# Substitutions in a minibinder against a Chitinophagaceae thioredoxin family protein

The target is a thioredoxin family protein from Chitinophagaceae.

Target sequence: MSRTITRSHLQKEVITSGHLSLVHFRTDWSGACHIIAPVYEDLSNSYKGKVDFFSIDVEQETGIGTELGVPEIPTILFFRDGEVVDRVVGLISRTILVTRIEHALTATNKNTF

Starting binder: SEEERKERMRKRVEASGKEAEKEIETGGYDLPAVYRPFIRFYKKYAVDERAALMEKKLAEALA

The predicted pose of the binder on its target:
């Protein structure tokens, strides 16, 4: 399943990872976050070993949304090699989220030469 | 007060949940997989009327 992390864990676990990492910016009171959560957790199991899945509670990590250019919740940021390589703002379907993940994985493999 | 804080949170949860409900049936989701955590979400914040409505919708989706 996904791991809820802090600001310091983001720097240690996500920025230094060689894997594609997703970070879900959420709150407990948001209905939209509860719609996406089952999809996010299901995909965390499907991509175990390939993609790391994290969540950040933006009310407990004050200011992190502004710092990372997250305009609203839910937002999922895609991190690779210390950089944001995609961002998904608002609700999306499972199919679109899968498409975005696969695209990010393919982009990291295009330097196979 | 604590009671005022809980009521503000309940109203926030209710408003956010009602807005999100508009997307559940048209978003291509697995409906039981969305309704179950939504029921838990409403119950956690004592939004019992919405929780009961979601239970009814869950039962309809499973039928």
């Amino acid at each position: 399943m996904s791991r809820t992390i802090t600001r310091s864990h983001l720097q240690k676990e996500v920025i230094t990872s060689g894997h594609l990492s997703l970070v879900h910016f959420r709150t407990d009171w948001s209905g939209a976050c509860h719609i996406i959560a089952p999809v996010y957790e299901d995909l965390s199991n499907s991509y175990k070993g390939k993609v790391d899945f994290f969540s950040i509670d933006v009310e407990q990590e004050t200011g992190i949304g502004t710092e990372l250019g997250v305009p609203e919740i839910p937002t999922i940021l895609f991190f690779r090699d210390g950089e944001v390589v995609d961002r998904v703002v608002g609700l999306i379907s499972r199919t679109i989220l899968v498409t975005r993940i696969e695209h990010a994985l393919t982009a990291t493999n295009k330097n196979t030469f | 007060s604590e009671e005022e804080r809980k009521e503000r949170m309940r109203k926030r949860v209710e408003a956010s949940g009602k807005e999100a409900e508009k997307e559940i049936e048209t978003g291509g989701y697995d409906l039981p997989a969305v309704y179950r955590p939504f029921i838990r979400f409403y119950k956690k914040y004592a939004v019992d009327e919405r929780a009961a409505l979601m239970e009814k919708k869950l039962a309809e989706a499973l039928a």

All structures and outcomes here are computed predictions, plausible but not verified by measurement.

## Binder helix 1 and the adjoining loop

The first mutant combines I24L in helix 1, Y29L in the loop and Y45D in helix 2, and is predicted to weaken the interaction. Neither it nor the starting binder has a reliable position on the target, so contacts cannot explain the loss. The start remains the baseline, the best design so far, on which each mutant is built.

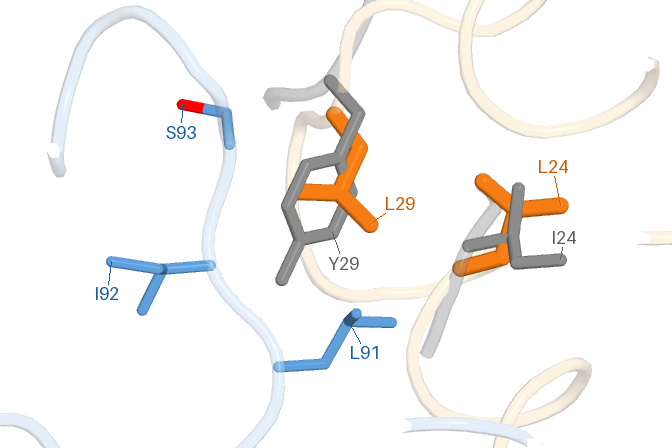
Y29L and I24L near target L91, I92 and S93, with the old binder overlaid on the new pose, old side chains gray, new ones orange and target residues blue. Only one of the repeated predictions is pictured each time, with dashes for its possible hydrogen bonds; the text counts only contacts that most of the models share.

Grafting R12E and S16G onto helix 1 loosens the predicted grip. One reverses a charge and the other makes the backbone more flexible, but with the placement still uncertain, neither can be singled out.

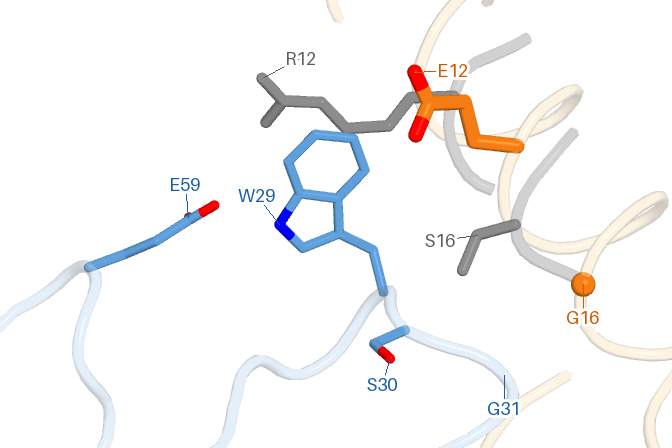
R12E and S16G near target W29, S30, G31 and E59.

The R12K and G17Q mutant, set against the baseline, is a weaker binder in the model. Both substitutions lie in helix 1, and again there is no dependable interface to inspect.

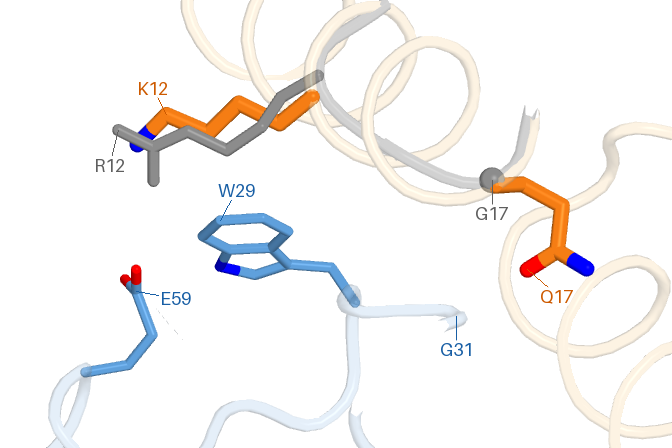
R12K and G17Q near target W29, G31 and E59, with the old binder overlaid on the new pose.

The thing to know about R12K alone is that it leaves the predicted interaction about the same. It keeps the positive charge, leaves the placement unresolved and is not carried forward. Its neutrality suggests that G17Q drives the previous loss.

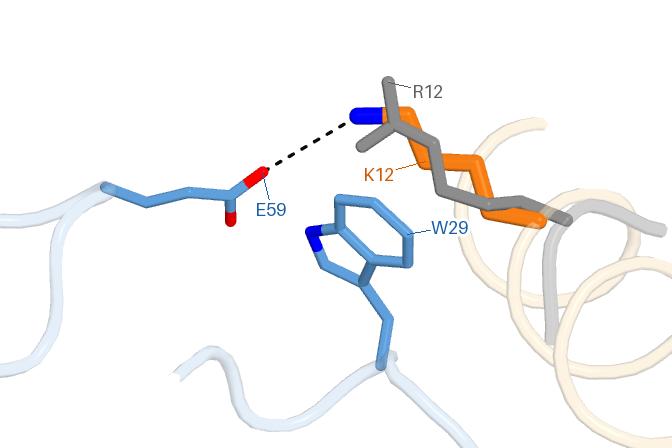
R12K near target W29 and E59.

Putting Y29E into the loop loosens the modelled grip. An acidic side chain seems a poor replacement for the aromatic ring, though no trustworthy contacts show why.

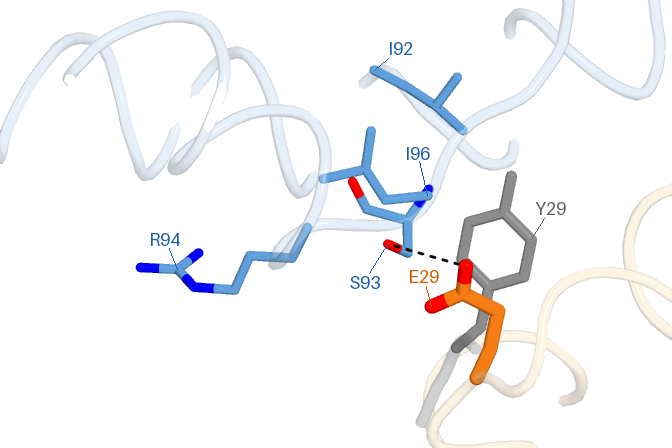
Y29E near target I92, S93, R94 and I96, with the old binder overlaid on the new pose.

The E23Y mutant is predicted to be a far stronger binder than the baseline. The binder now takes a well-defined position, with Y23 in helix 1 resting against target L91. A ring can bury leucine's nonpolar surface, whereas glutamate prefers water, which probably explains the gain. This mutant becomes the baseline.

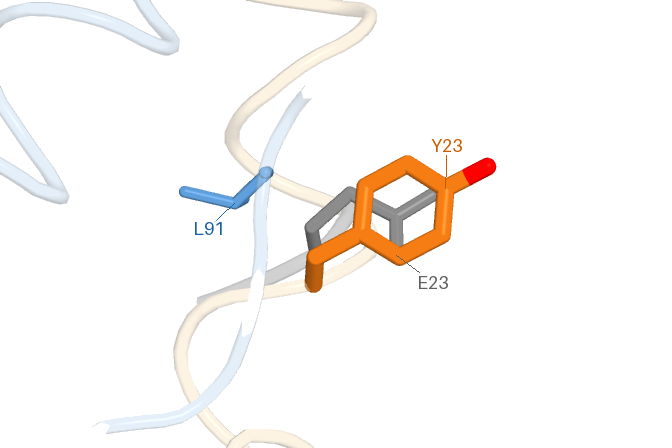
E23Y beside target L91.

## Binder helix 2 and its neighbors

F41Q, in helix 2, greatly weakens the predicted interaction. Binder F41 lies across target W29, S30, G31 and H34, and with glutamine the complex is no longer well defined. A flexible, polar amide probably cannot cover this patch as a broad ring does.

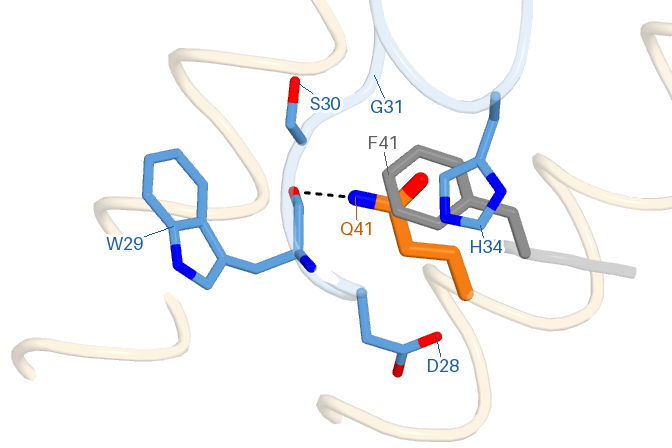
F41Q near target D28, W29, S30, G31 and H34.

Grafting A33L, V34W and K44R onto helix 2 sharply loosens the expected grip. In the baseline, V34 sits against target I35, while A33 and K44 only graze target P38 and D28, respectively. The mutant cannot be placed reliably. Crowding by tryptophan is plausible, but its effect is not isolated.

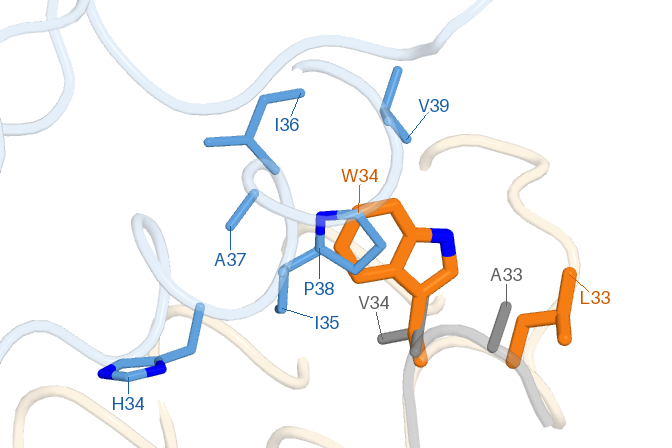
V34W and A33L near target H34, I35 and P38, with the mutant overlaid on the baseline pose.

The I24V, F41Y and A52K mutant, set against the baseline, is a far weaker predicted binder. It shortens a side chain touching target I35, adds a hydroxyl to the ring at 41 and puts a charge at a helix 3 position with no steady target contact. Its placement is uncertain, as is the cause.

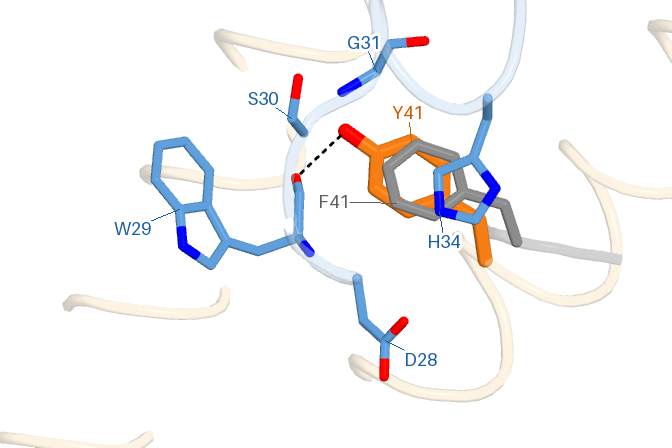
F41Y near target D28, W29, S30, G31 and H34.

## The binder loop and the patch around target W29

The thing to know about Y29S is that it greatly weakens the modelled interaction. Binder Y29 reaches from the loop to target I35 and V39 and hydrogen-bonds to the backbone of target I92. Serine keeps a hydroxyl but probably lacks the reach and nonpolar surface for either job, and the defined pose disappears.

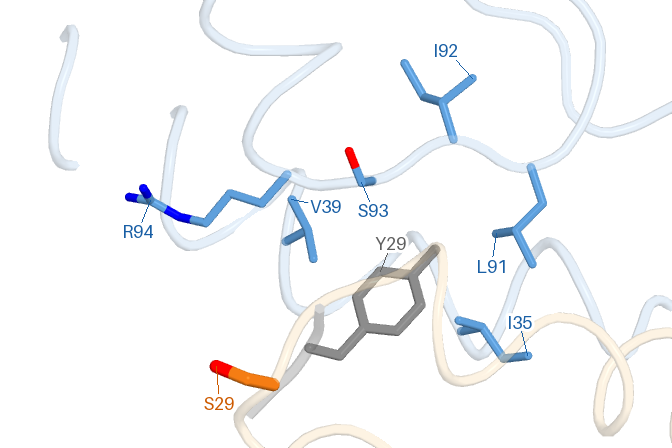
Y29S near target I35, V39 and I92, with the mutant overlaid on the baseline pose.

Adding G27N, F41Y and Y45F to the baseline greatly loosens its predicted grip. Binder Y41 keeps the old packing and gains hydrogen bonds to the backbone of target W29 and G31. Binder F45 touches target W29 as well as D28, and binder K44 forms a salt bridge with that aspartate. In helix 1, N27 loses glycine's faint contact with target S93. These contacts do not explain so large a loss, although glycine may allow a backbone shape that suits the nearby loop.

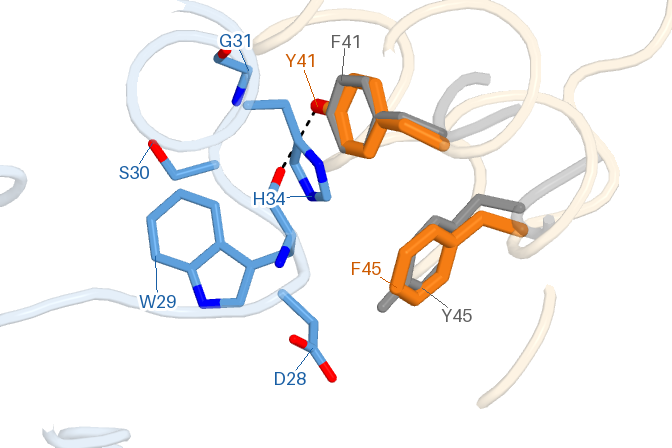
F41Y and Y45F near target D28, W29, G31 and H34.

The Y29R mutant is expected to bind far more weakly than the baseline. Arginine has the length that serine lacks, yet it too leaves the binder without a clear position. A charged, flexible chain seems ill suited to nonpolar target I35 and V39.

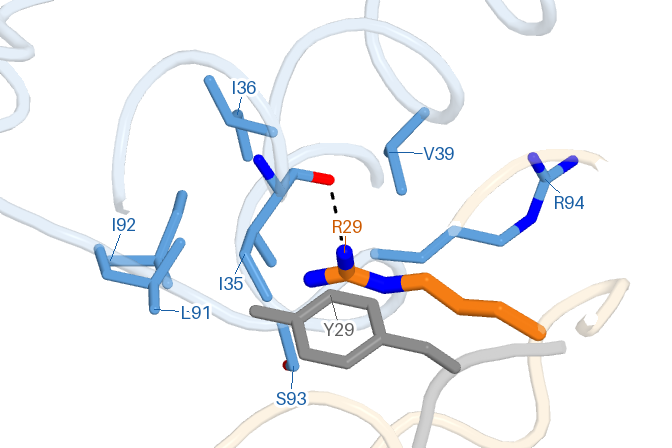
Y29R near target I35, V39, I92 and R94.

Together, M9F, R12F and Y29F greatly weaken the computed interaction. Binder M9 and R12 both lean on target W29 from helix 1, and R12 forms a salt bridge with target E59. Phenylalanine can supply neither that charge nor the hydroxyl of binder Y29. Either loss could contribute, but the mutant has no reliable pose to check.

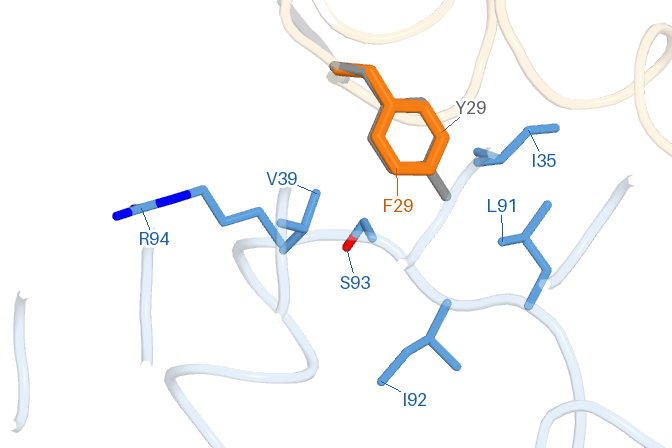
Y29F near target I35, V39 and I92, with the mutant overlaid on the baseline pose.

Grafting R12I, F38Y and F41V onto the baseline severely loosens its predicted grip. The substitutions remove the charge paired with target E59, add a hydroxyl to a helix 2 ring lying on target G31, H34 and I35, and shrink position 41. The placement becomes uncertain, and any of them could be responsible.

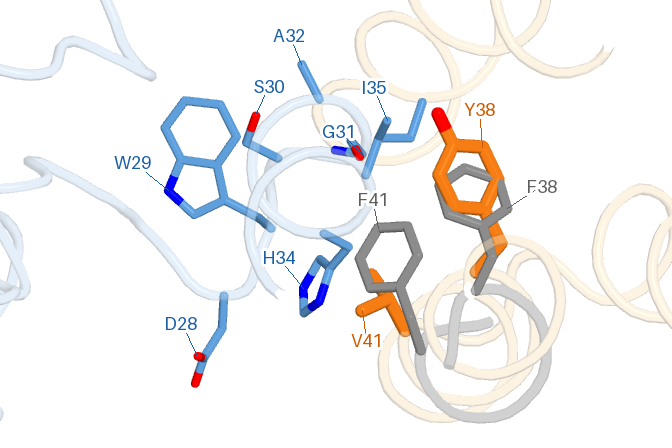
F41V and F38Y near target W29, G31, H34 and I35.

The V13S and F41K mutant, set against the baseline, is a weaker predicted binder. In helix 1, S13 only brushes target W29, which valine packs against. Binder K41 still reaches target W29, G31 and H34 but not S30. Reduced nonpolar packing probably outweighs two gains: a salt bridge from binder K44 to target D28, and contact between binder Y45 and target W29.

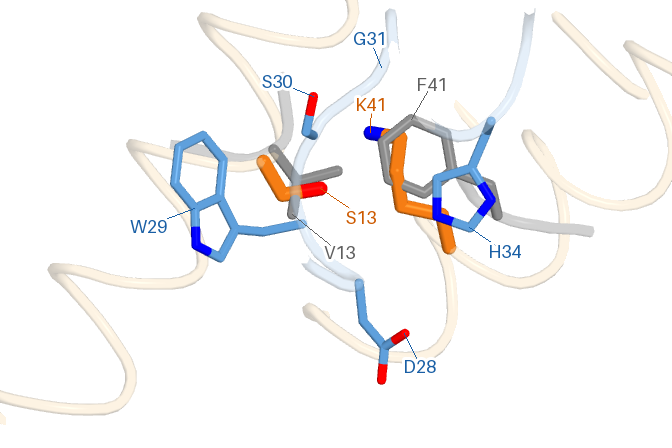
F41K and V13S near target W29, S30, G31 and H34.

## Binder helix 2 along target H34, I35 and P38

The thing to know about V34M is that it greatly weakens the predicted interaction. Methionine keeps the contact with target I35 and adds P38, but other contacts shift. Binder Y29 gives up target I35 and its hydrogen bond to I92, meeting target P38, D42 and R94 instead, while binder S16 loses target W29. The longer side chain appears to displace the loop tyrosine.

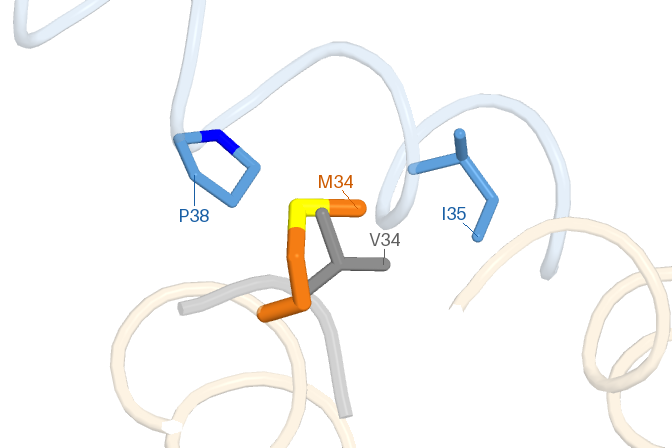
V34M beside target I35 and P38.

Grafting M9A and P37S onto the baseline improves its modelled grip. Binder P37 only skims target P38, whereas S37 packs against it and hydrogen-bonds to the backbone of target H34. Binder K44 gains the salt bridge to target D28, although position 9 loses target W29 and binder F41 loses target S30. The new hydrogen bond and the removal of proline from helix 2 are plausible causes, but neither substitution is tested alone. Both enter the baseline.

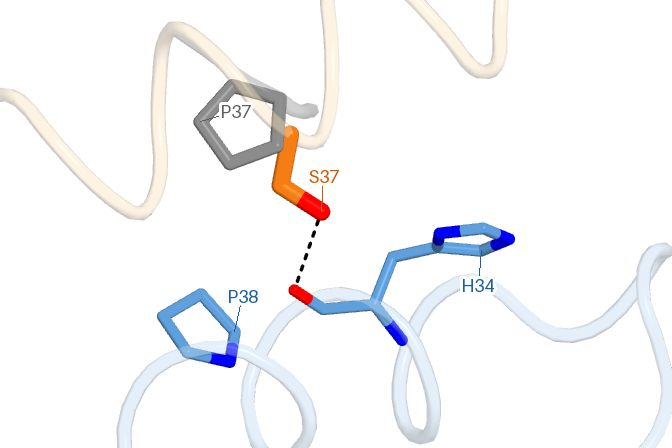
P37S beside target H34 and P38.

The K18L, V34T and F41W mutant, set against this baseline, is a stronger predicted binder. Binder W41 covers target W29, G31 and H34, regains S30, and hydrogen-bonds to target H34 and the backbone of D28. Binder T34, close to valine in size, stays on target I35, while position 18 in helix 1 has no steady target contact before or after. The larger ring with its NH donor is the likeliest contributor, though it is not isolated. All three are carried forward.

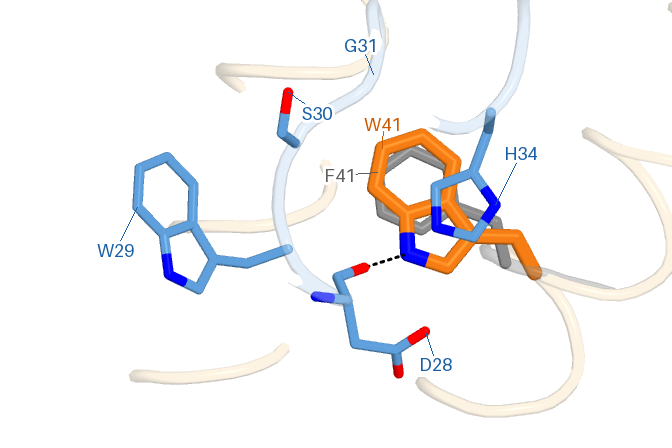
F41W near target D28, W29, S30, G31 and H34.

Combining A33V and K44Y in helix 2 greatly weakens the expected interaction. Binder V33 meets target P38 more fully than alanine does, but binder Y44 loses the salt bridge to target D28 and finds no steady partner. The lost charge pair may be the cause, though added bulk at 33 cannot be excluded. Neither is kept.

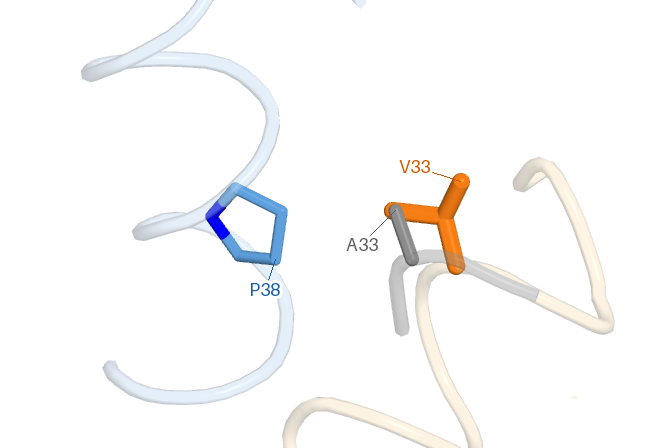
A33V beside target P38.

## The whole interface

The best design overall carries M9A, K18L, E23Y, V34T, P37S and F41W. It has a confidently modelled interface and is predicted to bind far better than the start.

Final binder: SEEERKERARKRVEASGLEAEKYIETGGYDLPATYRSFIRWYKKYAVDERAALMEKKLAEALA

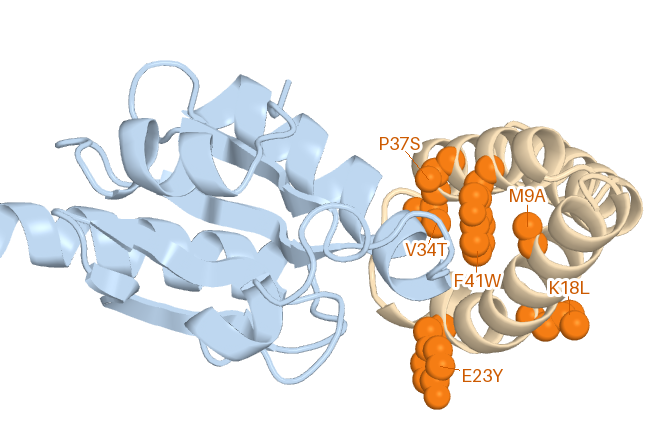
The final complex, with the target pale blue, the binder pale orange and side chains that differ from the start as orange spheres.

The predictions favor aromatic side chains at three binder positions: tyrosine at 23 against target L91, tyrosine at 29 over target I35 and V39 with a hydrogen bond to the I92 backbone, and a broad ring at 41 across target W29, S30, G31 and H34. Single substitutions support each. Tryptophan occupies 41 in the best design, while tyrosine there appears only in losing combinations.

Around target I35, the favored design keeps nonpolar I24 and F38 and a compact residue at 34, valine or threonine. Binder V13 and R12 rest on target W29, and small polar S16 and S37 hydrogen-bond to the target backbone. Positive binder R12 and K44 pair with target E59 and D28, and binder Y45 also hydrogen-bonds to that aspartate. Most of these supporting roles are inferred from contacts and combined substitutions.

The predictions argue against replacing binder Y29, giving up the ring at 41 or lengthening the side chain at 34. They also suggest keeping G27 and both positive charges, and distrusting extra contacts that come at the expense of the loop tyrosine's position.